Designing a minibinder against a Salipaludibacillus glutaredoxin

A cysteine, set in a loop just before a helix, marked the site addressed on this glutaredoxin from Salipaludibacillus. The binder was a 94-residue helical miniprotein. All structures and binding effects described here were predicted by computation, and none was measured.

The target sequence was: MESKLIVYTSNGCPYCKQVGEFLEDNHAEFEERNISENKDFFREWKAANAMGTPLTCFGEMQVLGCNEKKLREMIKVSKKKQA

The starting binder was: SAEEAAEDAYIAFLRAHAKYGGDAEKMVRAAVDWVMREVAEEYKDEALEYLKSSAELMERNIRENPGDYGPRNRREFEYLKLSVEELERRLGAR

Backbone model:
């Protein structure tokens, strides 16, 4: 269903801004979903079972935290599917 | 419902962590006080079990993929465990 990058964030999450900036620097479009402020986003995040934020998702791919290697791989995949 | 109360309990934990995460005692007390005050008595055991299963899942995730969980995630896990322990203590004292 979703073919875009989603970043699940929470209040007080210091690495959430870092991931957002990393995605912007790599020209990846993404949607931020704050799980502290929206119960539907909380449920989506909880179903992903990673139990942490920031959680970056594209389809079935997930990257927890600021793992730049994995984020670059996800961005590459997302740009191929969006092309 | 019991599921909504359990979800609300975890959201309360997240809010307490955001507000007091530099002070473990304040964070744990705020999260547990919220559950004791705001969750209906008939749903408190479900809320406890939801937090426990969440902690168990996080423990498994860290064990299976330790490189994905840095110091902040591990600290959050420790706070969740402490919150579960304190909630267990308060419910056992009823």
């Amino acid at each position: 269903m979703e073919s875009k990058l989603i970043v699940y964030t929470s209040n007080g999450c210091p690495y959430c801004k870092q991931v957002g900036e990393f995605l912007e620097d790599n020209h990846a479009e993404f949607e931020e979903r704050n799980i502290s402020e929206n119960k539907d986003f909380f449920r989506e995040w909880k179903a992903a079972n990673a139990m942490g934020t920031p959680l970056t998702c594209f389809g079935e791919m997930q990257v927890l935290g600021c793992n730049e290697k994995k984020l670059r791989e996800m961005i590459k995949v997302s740009k191929k599917k969006q092309a | 419902s019991a599921e909504e109360a359990a979800e609300d309990a975890y959201i309360a934990f997240l809010r307490a962590h955001a507000k007091y995460g530099g002070d473990a005692e304040k964070m744990v007390r705020a999260a547990v006080d919220w559950v004791m005050r705001e969750v209906a008595e008939e749903y408190k055991d479900e809320a406890l079990e939801y937090l426990k299963s969440s902690a168990e899942l996080m423990e498994r995730n860290i064990r299976e993929n330790p490189g994905d969980y840095g110091p902040r995630n591990r600290r959050e896990f420790e706070y969740l465990k402490l919150s579960v322990e304190e909630l267990e203590r308060r419910l056992g004292a009823r």

The cysteine was the target's C13, neighbored by G12, P14 and Y15 and faced by binder helix 4. Binder helix 1 lay against a target helix bearing F42, W45 and the positively charged K39, R43 and K46, while binder helix 3 met the target loop around M51. Each variant was built on the best design so far, called the reference, and compared with it.

What R72W did to predicted binding, relative to the starting design, was improve it greatly. In helix 4, the arginine had hydrogen-bonded to the backbone of the target's G12 and touched P14 and Y15. Tryptophan lay against G12, C13 and P14, a small, largely nonpolar patch that probably suited a flat ring better than a flexible, charged chain. Binder R15 also gained a salt bridge to target E37, and binder N73 a hydrogen bond to the target's T53 backbone. This variant became the reference.

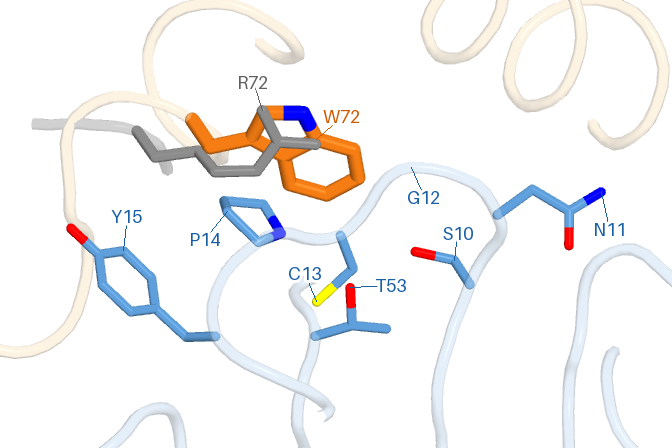
R72W beside target G12, C13, P14 and Y15, with the old side chain in gray, the new one in orange and target residues in blue. In every panel, a dashed line is a polar contact in that particular model; the text counts only contacts that most of the models share.

The sequence containing Y50H was predicted to bind more loosely. The helix 3 tyrosine had rested against the target's K46, whereas histidine hydrogen-bonded to it. A lysine offers a long hydrocarbon stem as well as a charge, and covering that stem was perhaps worth more than an exposed hydrogen bond. Tyrosine stayed.

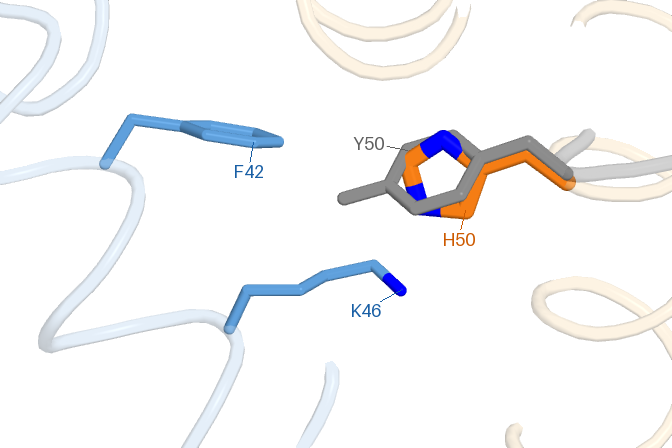
Y50H with target F42 and K46.

The modelled complex with the N61Q variant held about as tightly as the reference. Asparagine, in helix 3, had hydrogen-bonded to the backbone of the target's N49 and A50. The longer glutamine kept the bond to N49 and leaned on that residue, apparently an even trade. The reference was unchanged.

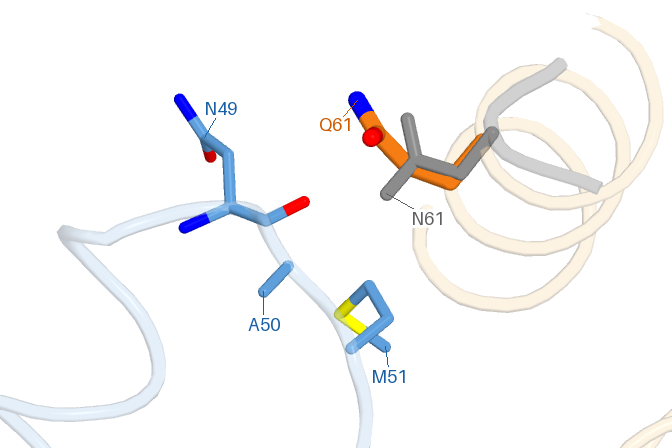
N61Q with target N49, A50 and M51.

Together, D8E, I11V and L14F in helix 1 reduced predicted binding sharply. Position 8 kept its salt bridge to target K39, position 11 still met F42, and phenylalanine added W45 to the leucine's contacts with I35 and F42. However, binder Y10, R15 and A18 lost their respective contacts with target K46, E37 and N11. The larger ring may have displaced the helix, but the replacements were not tested separately, and none was kept.

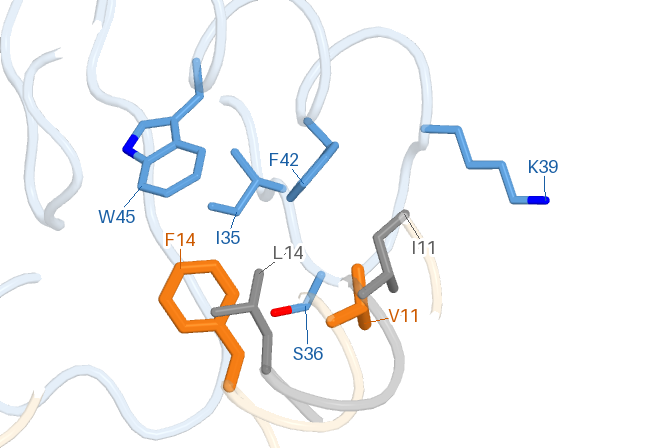
L14F and I11V with target I35, F42 and W45.

The sequence containing E4V bound with essentially unchanged tightness in the prediction. Near the start of helix 1, glutamate and valine alike only grazed the target's K39 and R43, so the lost charge had probably contributed little. Glutamate remained.

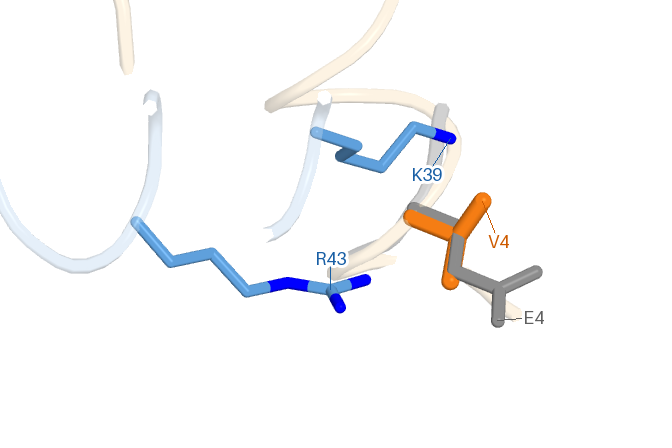
E4V with target K39 and R43.

The complex with the N61D variant was predicted to be weaker than the reference. Aspartate lost the bonds to the target's N49 and A50 backbone and merely brushed M51 and L64. Binder L57 and Y69 also lost their holds on that loop, although Y50 gained a hydrogen bond to target K46. Unlike asparagine and glutamine, aspartate cannot donate a hydrogen bond to a backbone carbonyl, which may explain why it fared worse than both. It was discarded.

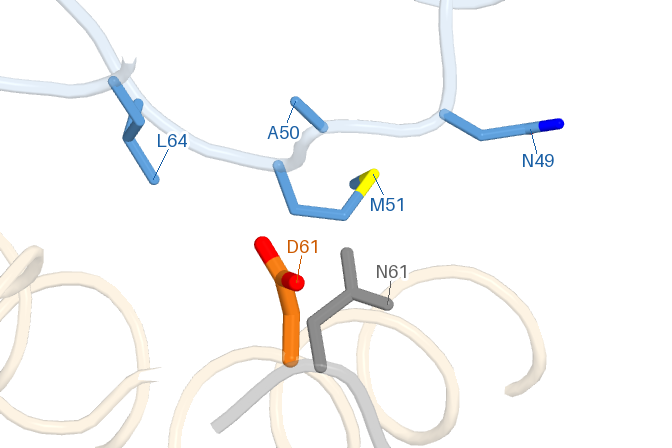
N61D with target N49, A50, M51 and L64.

What E4R, L14G and D68N jointly did to computed binding was weaken it greatly. Arginine brought a positive charge close to the target's R43, and glycine gave up the leucine's packing on I35 and F42. Position 68, in a binder loop, had little contact before or after. Binder Y10, R15 and N73 lost contacts too. Repulsion, lost packing and a helix loosened by glycine were all plausible causes, and the set was dropped.

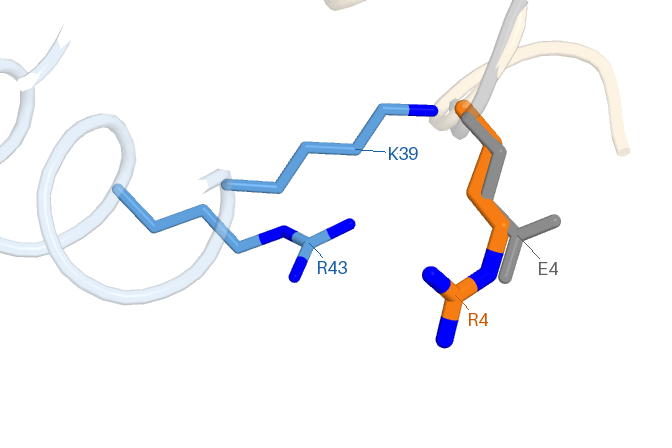
E4R with target K39 and R43.

The sequence containing D8L and R15Y, both in helix 1, was expected to bind far more loosely. Leucine could not maintain the salt bridge to target K39. Tyrosine hardly reached the target's N11, whereas arginine had bonded to the S36 backbone and paired with E37. Either loss of charge pairing could have mattered, and neither replacement was retained.

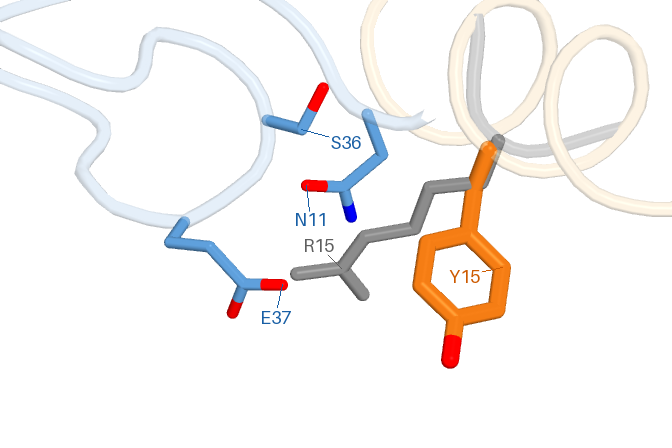
R15Y with target N11, S36 and E37.

The complex with the S54F, N61F and W72R variant was predicted to be much weaker, and its arrangement was too uncertain for contacts to be read. In the reference, S54 and N61 of helix 3 had hydrogen-bonded to target K46 and the N49 and A50 backbone, which phenylalanine side chains cannot do. The variant also surrendered the tryptophan beside target C13. Blame could not be apportioned, and the reference stood.

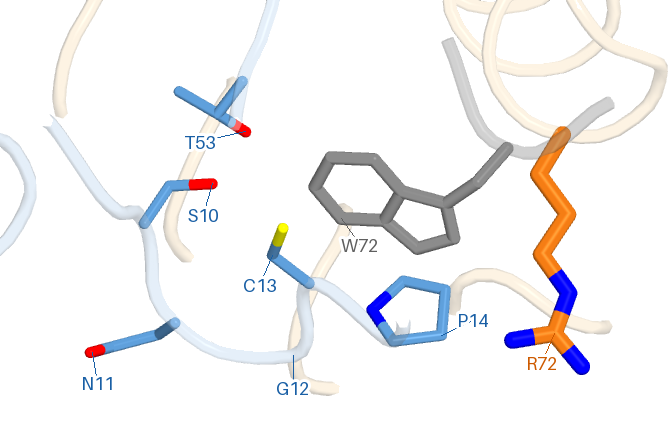
W72R, with the variant laid onto the earlier design's pose, near target G12, C13 and P14.

What E7D did to predicted binding was essentially nothing. The helix 1 glutamate had touched the target's F42 and R43 and formed a salt bridge with R43. Aspartate stayed against F42 and paired with both R43 and K46, but binder Y10 and S54 lost their contacts with K46. These and other gains and losses seemed to cancel, and the variant was not adopted.

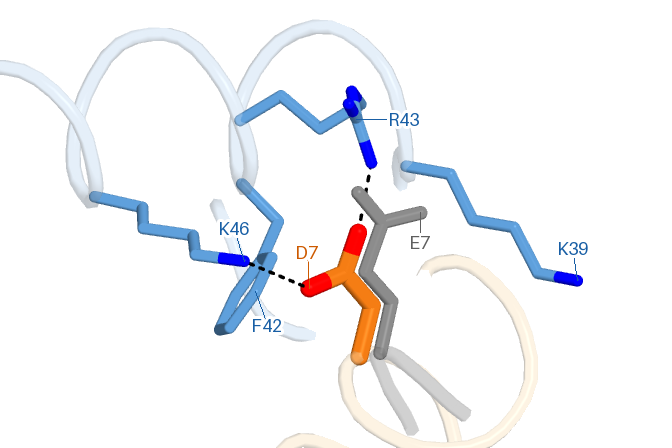
E7D with target F42, R43 and K46.

The sequence containing M58W bound about as tightly as the reference in the model. In helix 3, methionine had lain against the target's M51, and tryptophan covered G52 as well. Binder N61 and Y69 lost their bonds to the target's A50 backbone, with Y69 switching to M51. The ring seemed to be accommodated without net benefit, so methionine stayed.

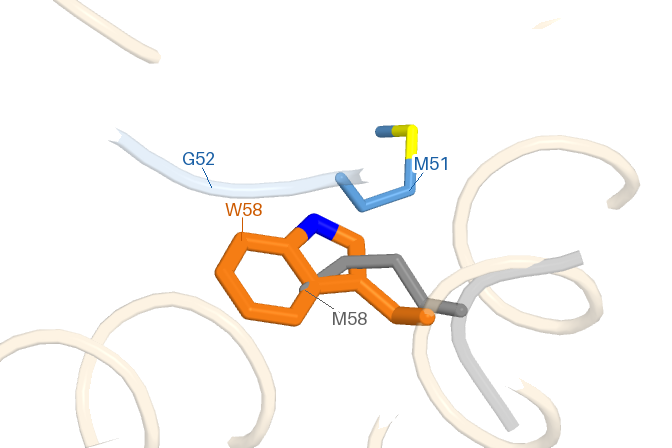
M58W with target M51 and G52.

The complex with the A5D, E7D and M58F variant was predicted to hold more tightly than the reference. Position 5 in helix 1 had no lasting target contact in either form, D7 again paired with target R43 and K46, and F58 took over the packing on M51. Binder W72 gained a backbone hydrogen bond to target Y15. Because E7D alone had been neutral, the gain might have come from the phenylalanine, the added negative charge near a basic surface, or the combination. All three were carried into the new reference.

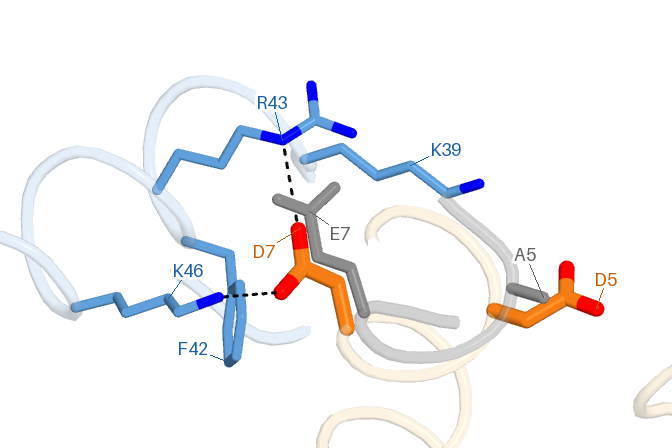
E7D and A5D with target K39, F42, R43 and K46.

R15N left predicted binding about where it was. The arginine's links to target S36 and E37 gave way to a hydrogen bond between asparagine and the target's N11. The salt bridge therefore appeared dispensable when another suitable polar contact took its place. Arginine was retained.

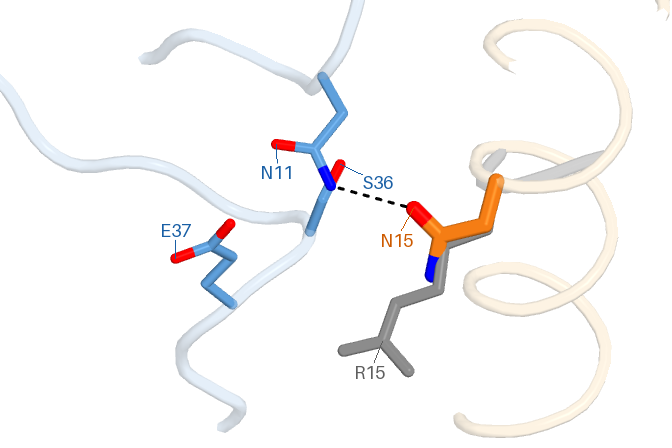
R15N with target N11, S36 and E37.

The sequence containing R15T, G70I and P71T was computed to bind more loosely. Threonine 15 found no steady partner in place of target S36 and E37. In the loop before helix 4, isoleucine settled against the target's Y15, which glycine had only skimmed, while position 71 lost its faint contact there. Binder W72 lost its backbone bond to Y15. Removing glycine and proline might have reshaped the turn, though position 15 was an equally plausible cause. None was kept.

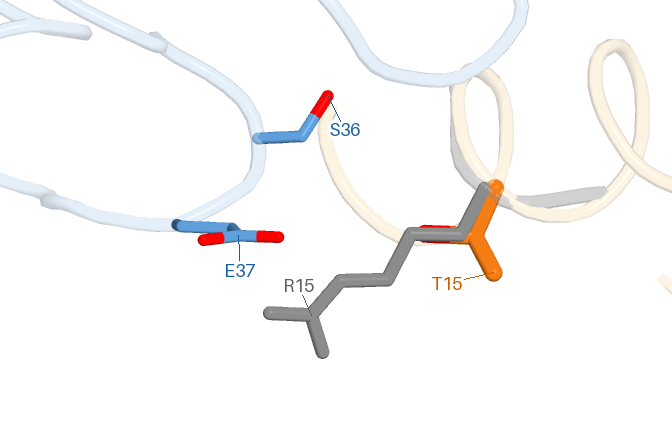
R15T with target S36 and E37.

The modelled complex with the A18E variant held less tightly than the reference. Both residues, in helix 1, touched the target's N11, but with glutamate binder R15 lost its salt bridge to target E37 and binder I11 left S36. The larger, charged side chain may have crowded this spot or competed for the arginine. It was set aside.

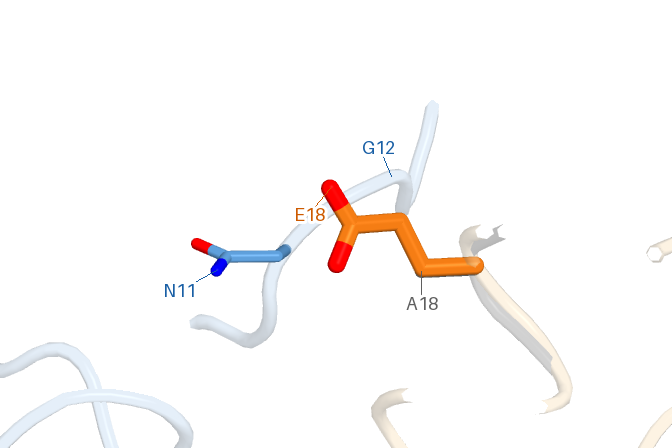
A18E with target N11 and G12.

What H17Y and A18G together did to predicted binding was improve it. Position 17 in helix 1 made no persistent target contact before or after. Glycine only brushed the target's N11 and G12, where alanine had pressed on N11, and binder I11 shifted from target S36 to K39. Extra room at position 18 would fit the A18E result, but the contacts did not clearly explain the gain, and neither replacement was isolated. The pair entered the reference.

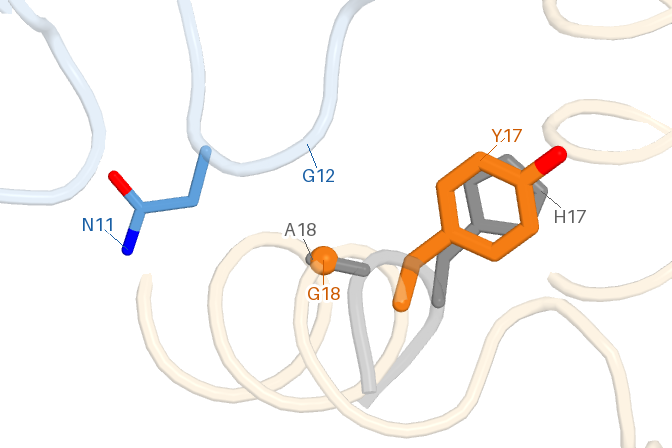
A18G and H17Y with target N11 and G12.

The sequence containing R15A was predicted to bind more loosely. Alanine lost the bonds to target S36 and E37 and, unlike asparagine earlier, made no substitute. Binder I11 and Y50 also came away from target K39 and F42. Position 15 seemed to need a polar partner, and arginine stayed.

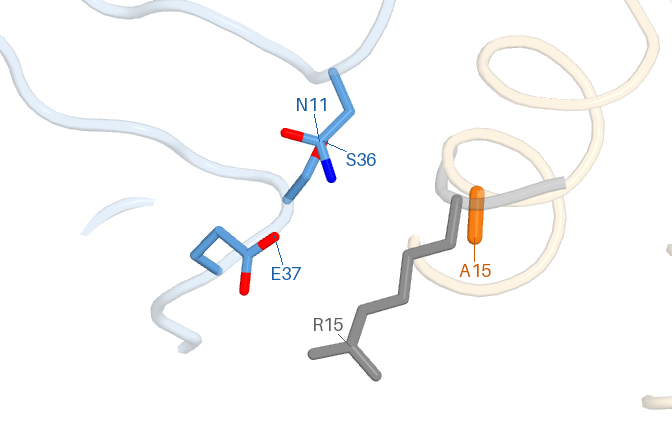
R15A with target N11, S36 and E37.

The complex with the R15E and E76S variant was expected to be far weaker than the reference. Glutamate touched the target's N11 and hydrogen-bonded to S36, but lost the pairing with E37, whose charge it shared. In helix 4, serine gave up a marginal contact with target G52. Despite some new contacts, binder L14 and Y50 both lost their packing on target F42. Repulsion at position 15 was a reasonable but unproven explanation, and both replacements were rejected.

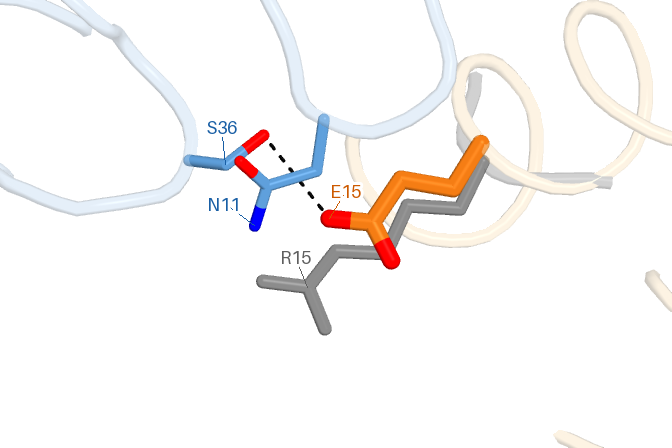
R15E, with the old binder laid onto the new pose, near target N11 and S36.

The best design overall carried A5D, E7D, H17Y, A18G, M58F and R72W. It was predicted to bind far better than the start, with a confidently modelled interface.

Its sequence was: SAEEDADDAYIAFLRAYGKYGGDAEKMVRAAVDWVMREVAEEYKDEALEYLKSSAELFERNIRENPGDYGPWNRREFEYLKLSVEELERRLGAR

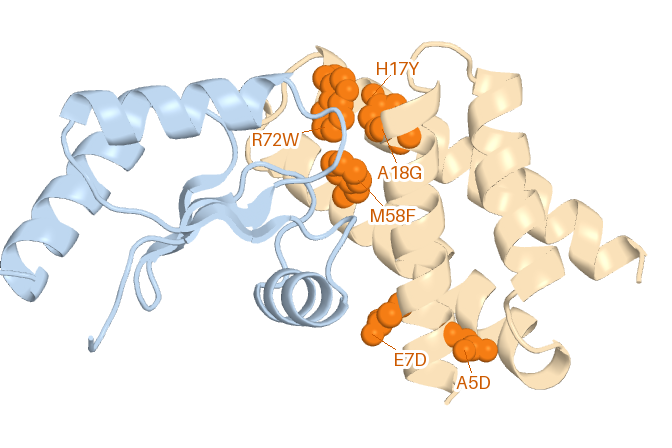
The whole final complex, with the target in pale blue, the binder in pale orange and side chains that differ from the start as orange spheres.

Above all, the predictions favored tryptophan at binder position 72, covering the target from G12 to Y15. They also favored retaining the nonpolar cluster of binder Y10, I11, L14 and Y50 around target F42, with L57 and a hydrophobic residue at 58 against target M51. Acidic residues at binder positions 7 and 8 complemented the target's K39, R43 and K46. Position 61 was best served by a neutral amide able to bond to the target backbone, position 15 by arginine or asparagine, and position 18 probably by a very small residue.

The predictions disfavored histidine at 50, aspartate at 61, glutamate at 18 and alanine at 15. Less certainly, since these appeared only in combinations, they argued against resizing L14, removing the acid at 8, or placing like charges near the target's R43 or E37.